Reshaping an antibody against a thioredoxin family protein

The target is a thioredoxin family protein from a Nitrospirota bacterium, possibly a single domain of it. The site is a largely helical surface that mixes charged and hydrophobic side chains, with neighbouring loops. The binder is an antibody Fv, numbered sequentially along each chain. Every structure and outcome here is a computer prediction, not a measurement.

Target sequence: MAEEIVWGKSLRSALEQARTGNKLVLVAFLSRECEACIKMNKCTLITESVREYIKKYFVPVKYESGKDSDQFMRFGVTEKPAVIVFDSAGNEILRKIGYFEPGIFIEKLEKARKKAAHKAVRQ

Starting antibody, our first incumbent: VH: QVQLVQSGAEVKKPGSSVKVSCKASGDTFRVPIVSWVRQAPGQGLEWMGGIFRSEGETNYAPKFQDTVTITADKSTNTVYMEMRSLRSEDTAVYYCASTPPGGSSGLPLAPWGQGTLVTVSS VL: QSALTQPASVSGSPGQSITISCTGTSSDGGLNNYVSWYQQHPGKAPKLMIFDVSKRPSGVSNRFSGSKSGNTASLTISGLQVEDEADYYCSSGNPTTLTAVFGGGTKLTVL

Backbone model:
């Protein structure tokens, strides 16, 4: 059985889960119709390496263009696909726009984890 | 150009409540976050709370958590702030403010309503 | 919430540049990366002058600029004009948590 990412629907709930689980929050801003978003889903988010990396370190949330337009506006997201990483206190750690290959996407997420870890040590 | 229009000035007795409205003209009230800010005579700006309209999610500064309720009516493009158990020190101008539509990751406040003076006296 | 500290007043002469500071009182929560600045003339609602530390809304003069270093943000007004005399507030907000805080305000006098 394929192990797809189980996307949450609530940023508030995801932040609570991240706090309890000592994780970050990954918010994906996607569309079913945008070519780069389709590619992101079919070529990157489906891969085992990306799915396992996200499952291990993040609480994932997805917002869909049109349906969740107010969430796009809340976070100032004007281009798709986009991802934003938050720490469990709701601070933005990293924001990336566009399609990324699986290995490159993992590198971006790893950079976010390192940035969050440095912030926590200095506090 | 967007305007936020607030309800008119109110004179209230201590212990009563007040409900101030904030109505948007135009499409920018489709930006889903509205804040309420007060300013007592001769004093600075004080953030009271905000609402994410599409889900009704609210948060309040600790000072206001027990006395303030912010609500929204999407069908009339209006947000309300209700303050209960009024005291004379709650005499202030109360502003609503939205977030601008352009790509901010913060919580900048524009436009602002014209303000509503609430006077609390015996 | 942690206060943002601003000087109570600053002054300058027409044509000069002045800077208003805004310092967070806590390393964790007073001042984030999304600082805004507001101008308020007497009897008027505040007007957004700067957001996201250094960005100007449409219609705001390029005489107004913003910066941030560590836990201190600065608003600089160059080519000072009499109509710049007003109260100025910094603010730090987080749309994720629906939280914001204002500084205590600075009265700018143009002499």

Binder residues are introduced as heavy-chain or light-chain; their contact partners are always target residues.

1. Q: Heavy-chain E55 hydrogen-bonds to target Q71. Is the E55->V variant predicted to hold on as well as before? A: No, far less well. Valine makes no steady contact, the pose shifts, and heavy-chain F52 also leaves Q71. The likely cause is that a hydrocarbon side chain cannot accept glutamine's hydrogen bond.

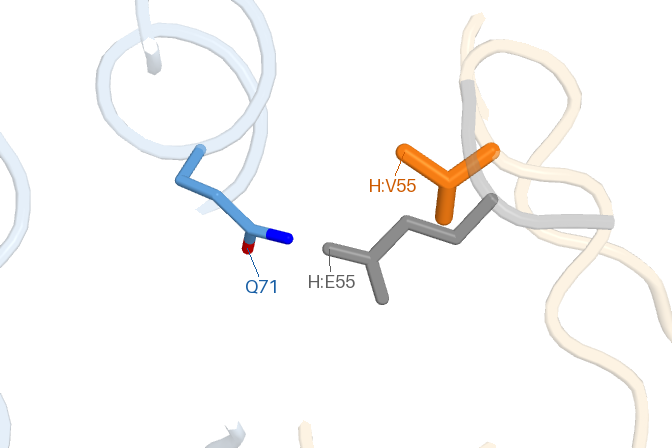
Heavy-chain E55->V beside target Q71, with the old side chain gray, the new one orange and the target blue. Each close-up shows one of several predicted models, with close polar atoms joined by dashes; the text counts only contacts that most of the models share.

2. Q: Heavy-chain G102 has no steady target contact. Which way does predicted binding move with G102->R? A: Upward, making this the incumbent. Arginine finds no steady partner either, but heavy-chain S104 gains a backbone-to-backbone hydrogen bond with G76. Replacing flexible glycine may help indirectly by settling the loop.

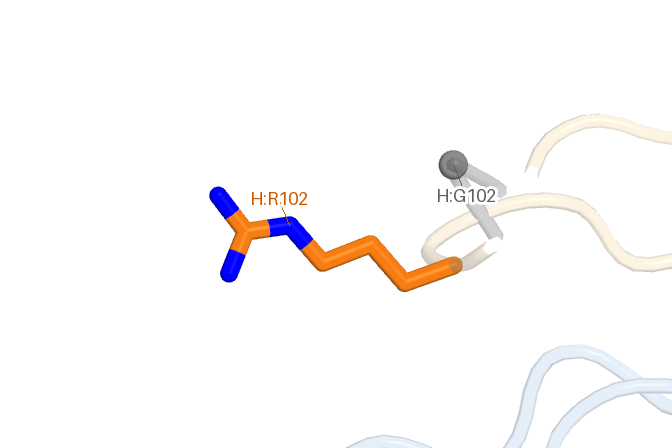
Heavy-chain G102->R, with no target residue near enough to draw.

3. Q: Heavy-chain F52 rests against target D70, Q71 and R74, and heavy-chain S104 bonds to G76. Light-chain Y34 bonds to E92, while light-chain P95 contacts R74 and F75. Should we expect F52->L, S104->R, Y34->W and P95->Y to change binding? A: Yes, much for the worse. No reliable pose emerges, so contacts cannot identify a culprit.

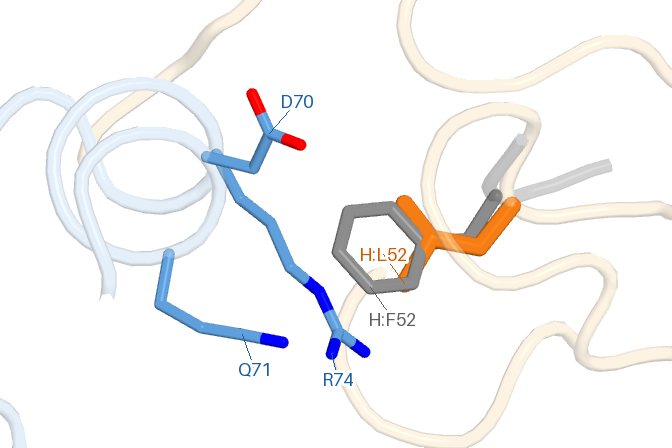
Heavy-chain F52->L with target D70, Q71 and R74.

4. Q: Light-chain P95 lies against target F75 and hydrogen-bonds to R74 through its backbone. What does P95->K do to predicted affinity? A: It falls sharply. Lysine touches R74 but loses that bond and F75, and the pose shifts. A positive charge probably suits neither the arginine nor the aromatic ring.

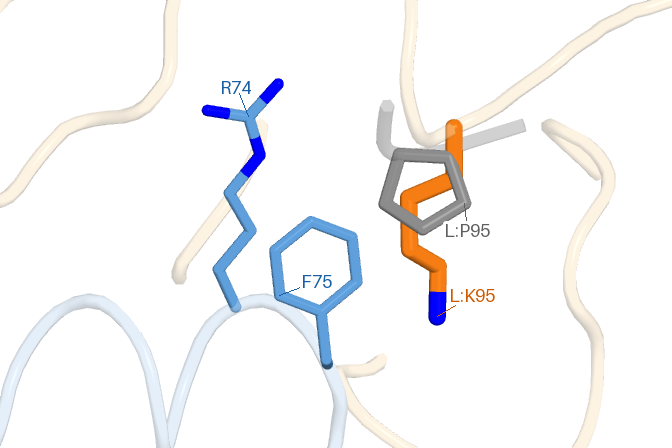
Light-chain P95->K with target R74 and F75.

5. Q: Heavy-chain P32 touches target M73, light-chain N32 has no steady partner, and light-chain P95 meets R74 and F75. Where does a variant with P32->L, N32->F and P95->I rank in predicted binding? A: Above the incumbent, which it replaces. In a shifted pose, leucine reaches D70 and M73, while isoleucine keeps the backbone bond and nestles against both R74 and F75. Phenylalanine finds no steady partner. Fuller hydrophobic packing plausibly helps, though no replacement is isolated.

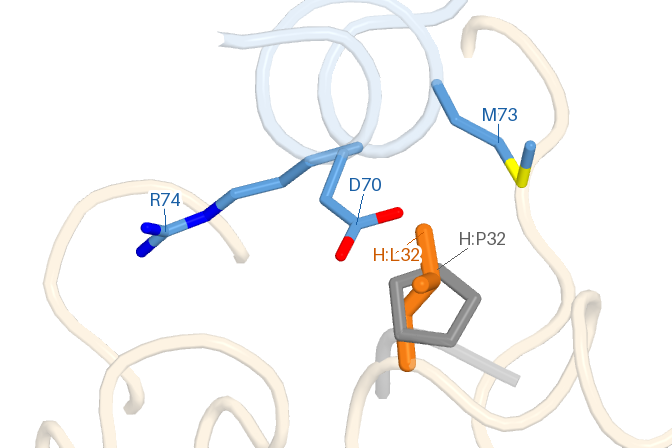
Heavy-chain P32->L with target D70, M73 and R74.

6. Q: Heavy-chain E57 forms salt bridges with target R12 and R74, and light-chain G30 grazes N91, K119 and Q123. Light-chain T96 sits among L11, F75, F86 and G90, its backbone bonded to R74. Do E57->R, G30->N and T96->V reduce the predicted hold? A: Yes, greatly. Valine keeps threonine's contacts and asparagine has no steady ones. The new arginine loses the salt bridges and puts positive charge beside R12, making it the chief suspect.

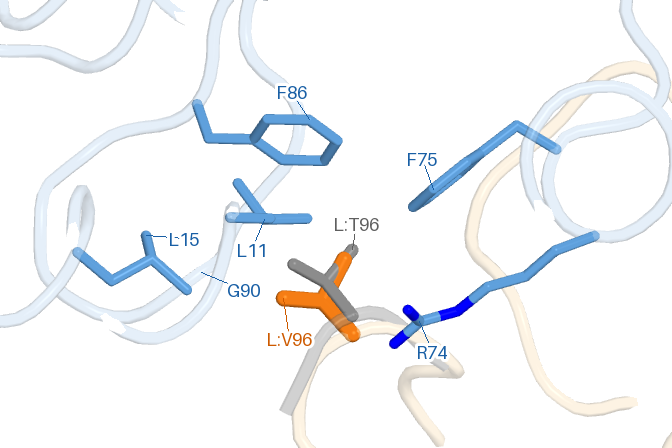
Light-chain T96->V with target L11, F75, F86 and G90.

7. Q: Heavy-chain S54 hydrogen-bonds to target D70, light-chain G29 bonds through its backbone to N91, and light-chain I95 meets R74 and F75. With S54->N, G29->L and I95->L, does the modelled hold stay as good? A: No, it weakens. The pose shifts and all three positions lose their hydrogen bonds. Leucine at 95 also loses F75, hinting that shape matters there alongside hydrophobicity.

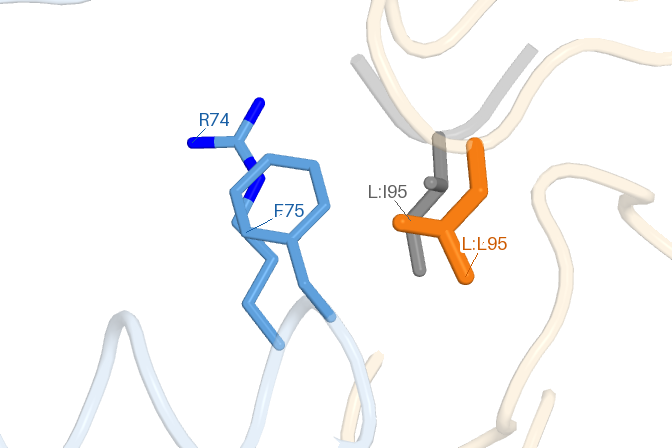
Light-chain I95->L with target R74 and F75.

8. Q: Heavy-chain E55 and S105 hydrogen-bond to target Q71 and E92 respectively, while light-chain T97 brushes L15, A89 and G90. In which direction do E55->G, S105->Y and T97->V send predicted binding? A: Steeply downward. Both hydrogen bonds vanish, while valine stays in light contact. Losing the Q71 bond probably contributes, as in variant 1.

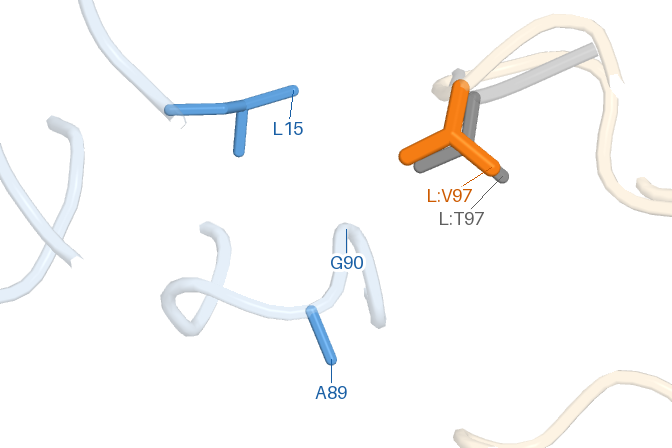
Light-chain T97->V with target L15, A89 and G90.

9. Q: Heavy-chain F29 leans on target M73. Light-chain S26 skims Q123, light-chain T96 occupies the patch around F75, and light-chain L98 skims R12 and R74. Should F29->D, S26->T, T96->W and L98->S leave predicted binding intact? A: No, it becomes far worse, with no dependable pose. Tryptophan may be too bulky for threonine's place, but that is conjecture.

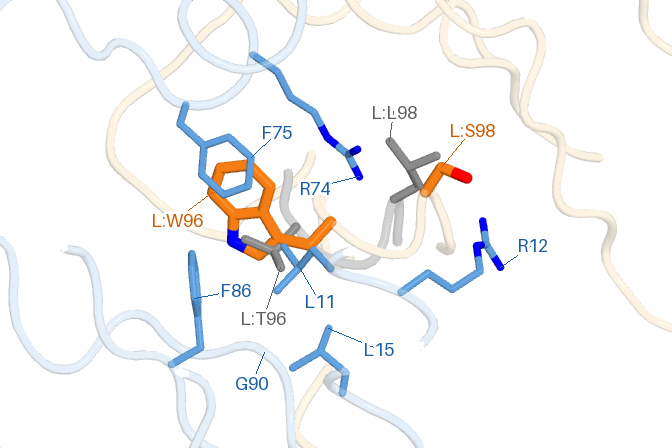
Light-chain T96->W and L98->S with target L11, R12, R74, F75 and F86.

10. Q: Heavy-chain L32 covers target D70 and M73, heavy-chain S105 bonds to E92, and light-chain I95 meets R74 and F75. How does predicted affinity respond to L32->N, S105->N and I95->R? A: It drops steeply, and the antibody cannot be placed with confidence. Two hydrophobic contacts turn polar, and arginine at 95 may repeat lysine's problem.

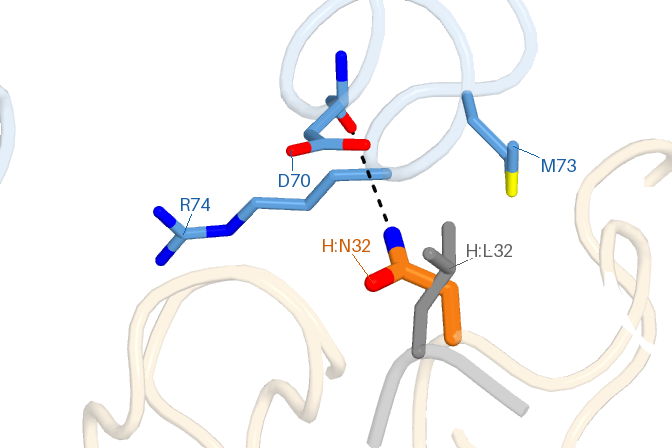
Heavy-chain L32->N with target D70, M73 and R74.

11. Q: Heavy-chain F52 spans target D70, Q71 and R74, heavy-chain E55 bonds to Q71, and light-chain Y34 only grazes E92. How do the predictions rank F52->M, E55->D and Y34->F together? A: About level with the incumbent, which stays. Methionine still covers D70 and R74, aspartate keeps the Q71 bond, and phenylalanine makes no steady contact. A shorter acid apparently serves at 55.

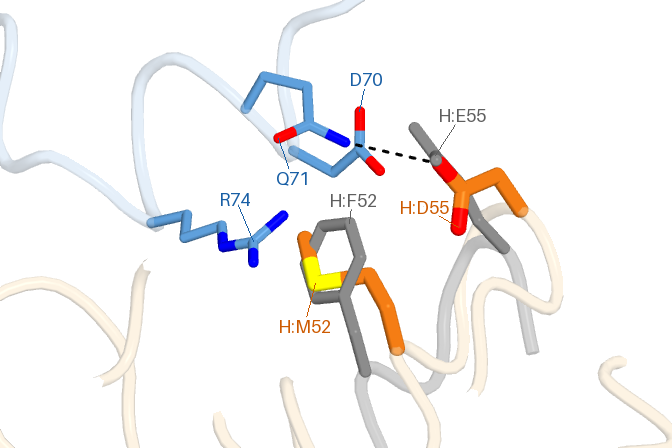
Heavy-chain F52->M and E55->D with target D70, Q71 and R74.

12. Q: Heavy-chain P101 rests on target M73. Light-chain G30 skims N91, K119 and Q123, light-chain T96 sits by F75, and light-chain L98 skims R12 and R74. Do P101->M, G30->D, T96->L and L98->E loosen the predicted hold? A: Yes, severely. No trustworthy pose remains to explain why, although position 96 again receives a larger side chain.

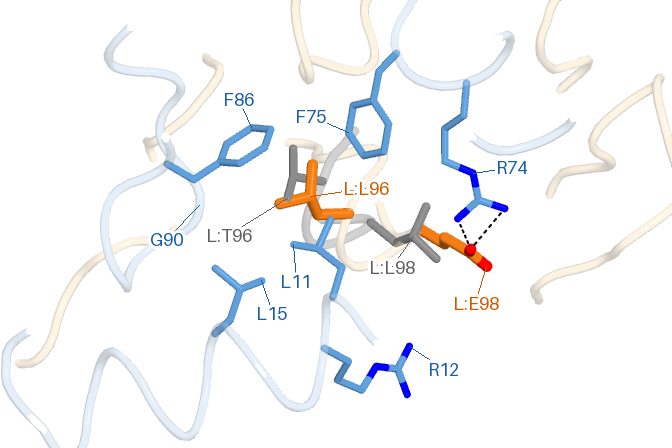
Light-chain T96->L and L98->E with target L11, R12, R74, F75 and F86.

13. Q: Heavy-chain P101 rests on target M73. Light-chain S26, G30 and T97 make glancing contacts, near Q123, N91 and A89 respectively. With P101->G, S26->L, G30->H and T97->V, is the hold expected to match the incumbent's? A: Yes, and even to exceed it, so this variant takes over. The new residues touch lightly at most, but unchanged light-chain L31 now settles against N91 and K119. The benefit may therefore be indirect, and no single replacement earns the credit.

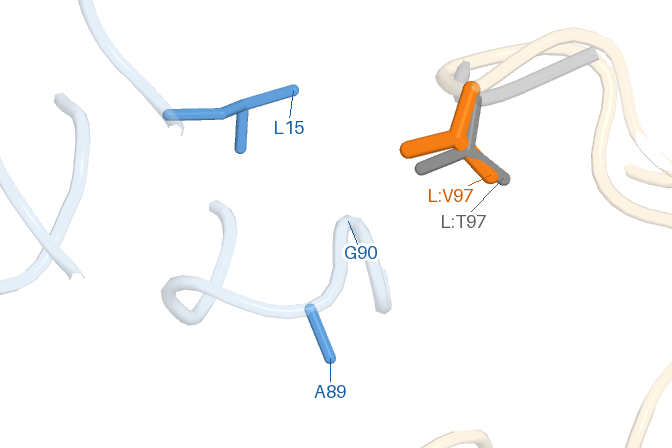
Light-chain T97->V with target L15, A89 and G90.

14. Q: Heavy-chain E57 touches target R12 and forms a salt bridge with R74. Heavy-chain T58 bonds through its backbone to R12, and light-chain Y34 grazes E92. Which way does predicted binding go with E57->K, T58->I and Y34->I? A: Far downward, with no credible pose. As in variant 6, a positive charge at 57 is probably unwelcome near the target's arginines.

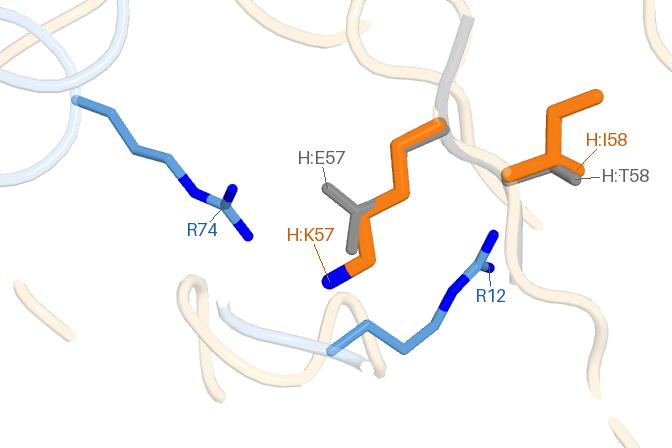
Heavy-chain E57->K and T58->I, laid onto the earlier design's pose, with target R12 and R74.

15. Q: Heavy-chain F52 spans target D70, Q71 and R74. Light-chain H30 brushes A89, N91 and Q123, and light-chain T96 sits by F75. Should we expect F52->L, H30->G and T96->V to alter binding? A: Yes, very much for the worse. Leucine scarcely reaches phenylalanine's partners, glycine makes no steady contact, and valine preserves threonine's contacts. The R74 salt bridge and light-chain contacts with N91 also disappear. Leucine may lack the reach of phenylalanine or methionine, but the blame cannot be separated.

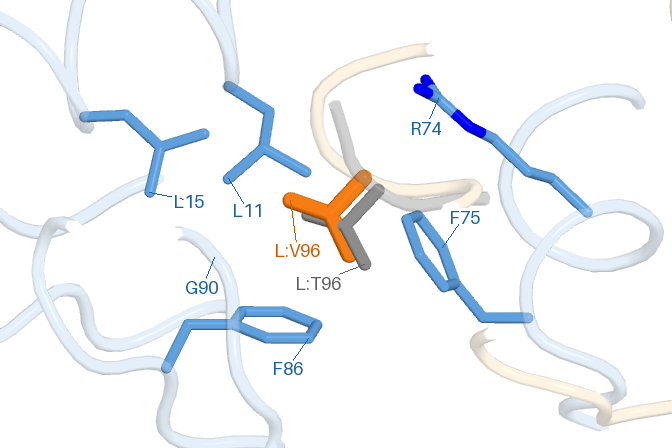
Light-chain T96->V with target L11, R74, F75 and F86.

The best design is variant 13, with a confidently modelled interface and far better predicted binding than the start. It carries heavy-chain P32->L, P101->G and G102->R, and light-chain S26->L, G30->H, N32->F, P95->I and T97->V.

Final sequence: VH: QVQLVQSGAEVKKPGSSVKVSCKASGDTFRVLIVSWVRQAPGQGLEWMGGIFRSEGETNYAPKFQDTVTITADKSTNTVYMEMRSLRSEDTAVYYCASTPGRGSSGLPLAPWGQGTLVTVSS VL: QSALTQPASVSGSPGQSITISCTGTLSDGHLFNYVSWYQQHPGKAPKLMIFDVSKRPSGVSNRFSGSKSGNTASLTISGLQVEDEADYYCSSGNITVLTAVFGGGTKLTVL

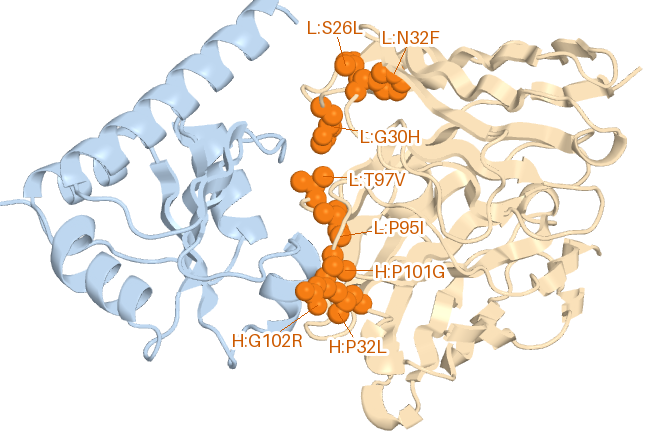
The final complex, with the target pale blue, the binder pale orange and side chains that differ from the start as orange spheres.

So what does this target want? The predictions favor surrounding the target helix from D70 to F75. On the heavy chain, that means hydrophobic L32 against M73, a long or aromatic side chain at 52, small polar S54 for D70, an acid at 55 for Q71, and E57 facing R12 and R74. Heavy-chain arginine at 102 is preferred to glycine, perhaps for loop shape.

On the light chain, they favor I95 against R74 and F75, and compact T96 among L11, F75, F86 and G90, with both backbones bonded to R74. Light-chain G29, L31 and N94 extend the interface across the target's G90–N91 loop.

The predictions argue against positive charge at heavy-chain 57 or light-chain 95, and against losing the hydrogen bond at heavy-chain 55. Leucine at heavy-chain 52 and every replacement of light-chain T96 also fare badly, though always alongside other changes, so those cautions are less certain.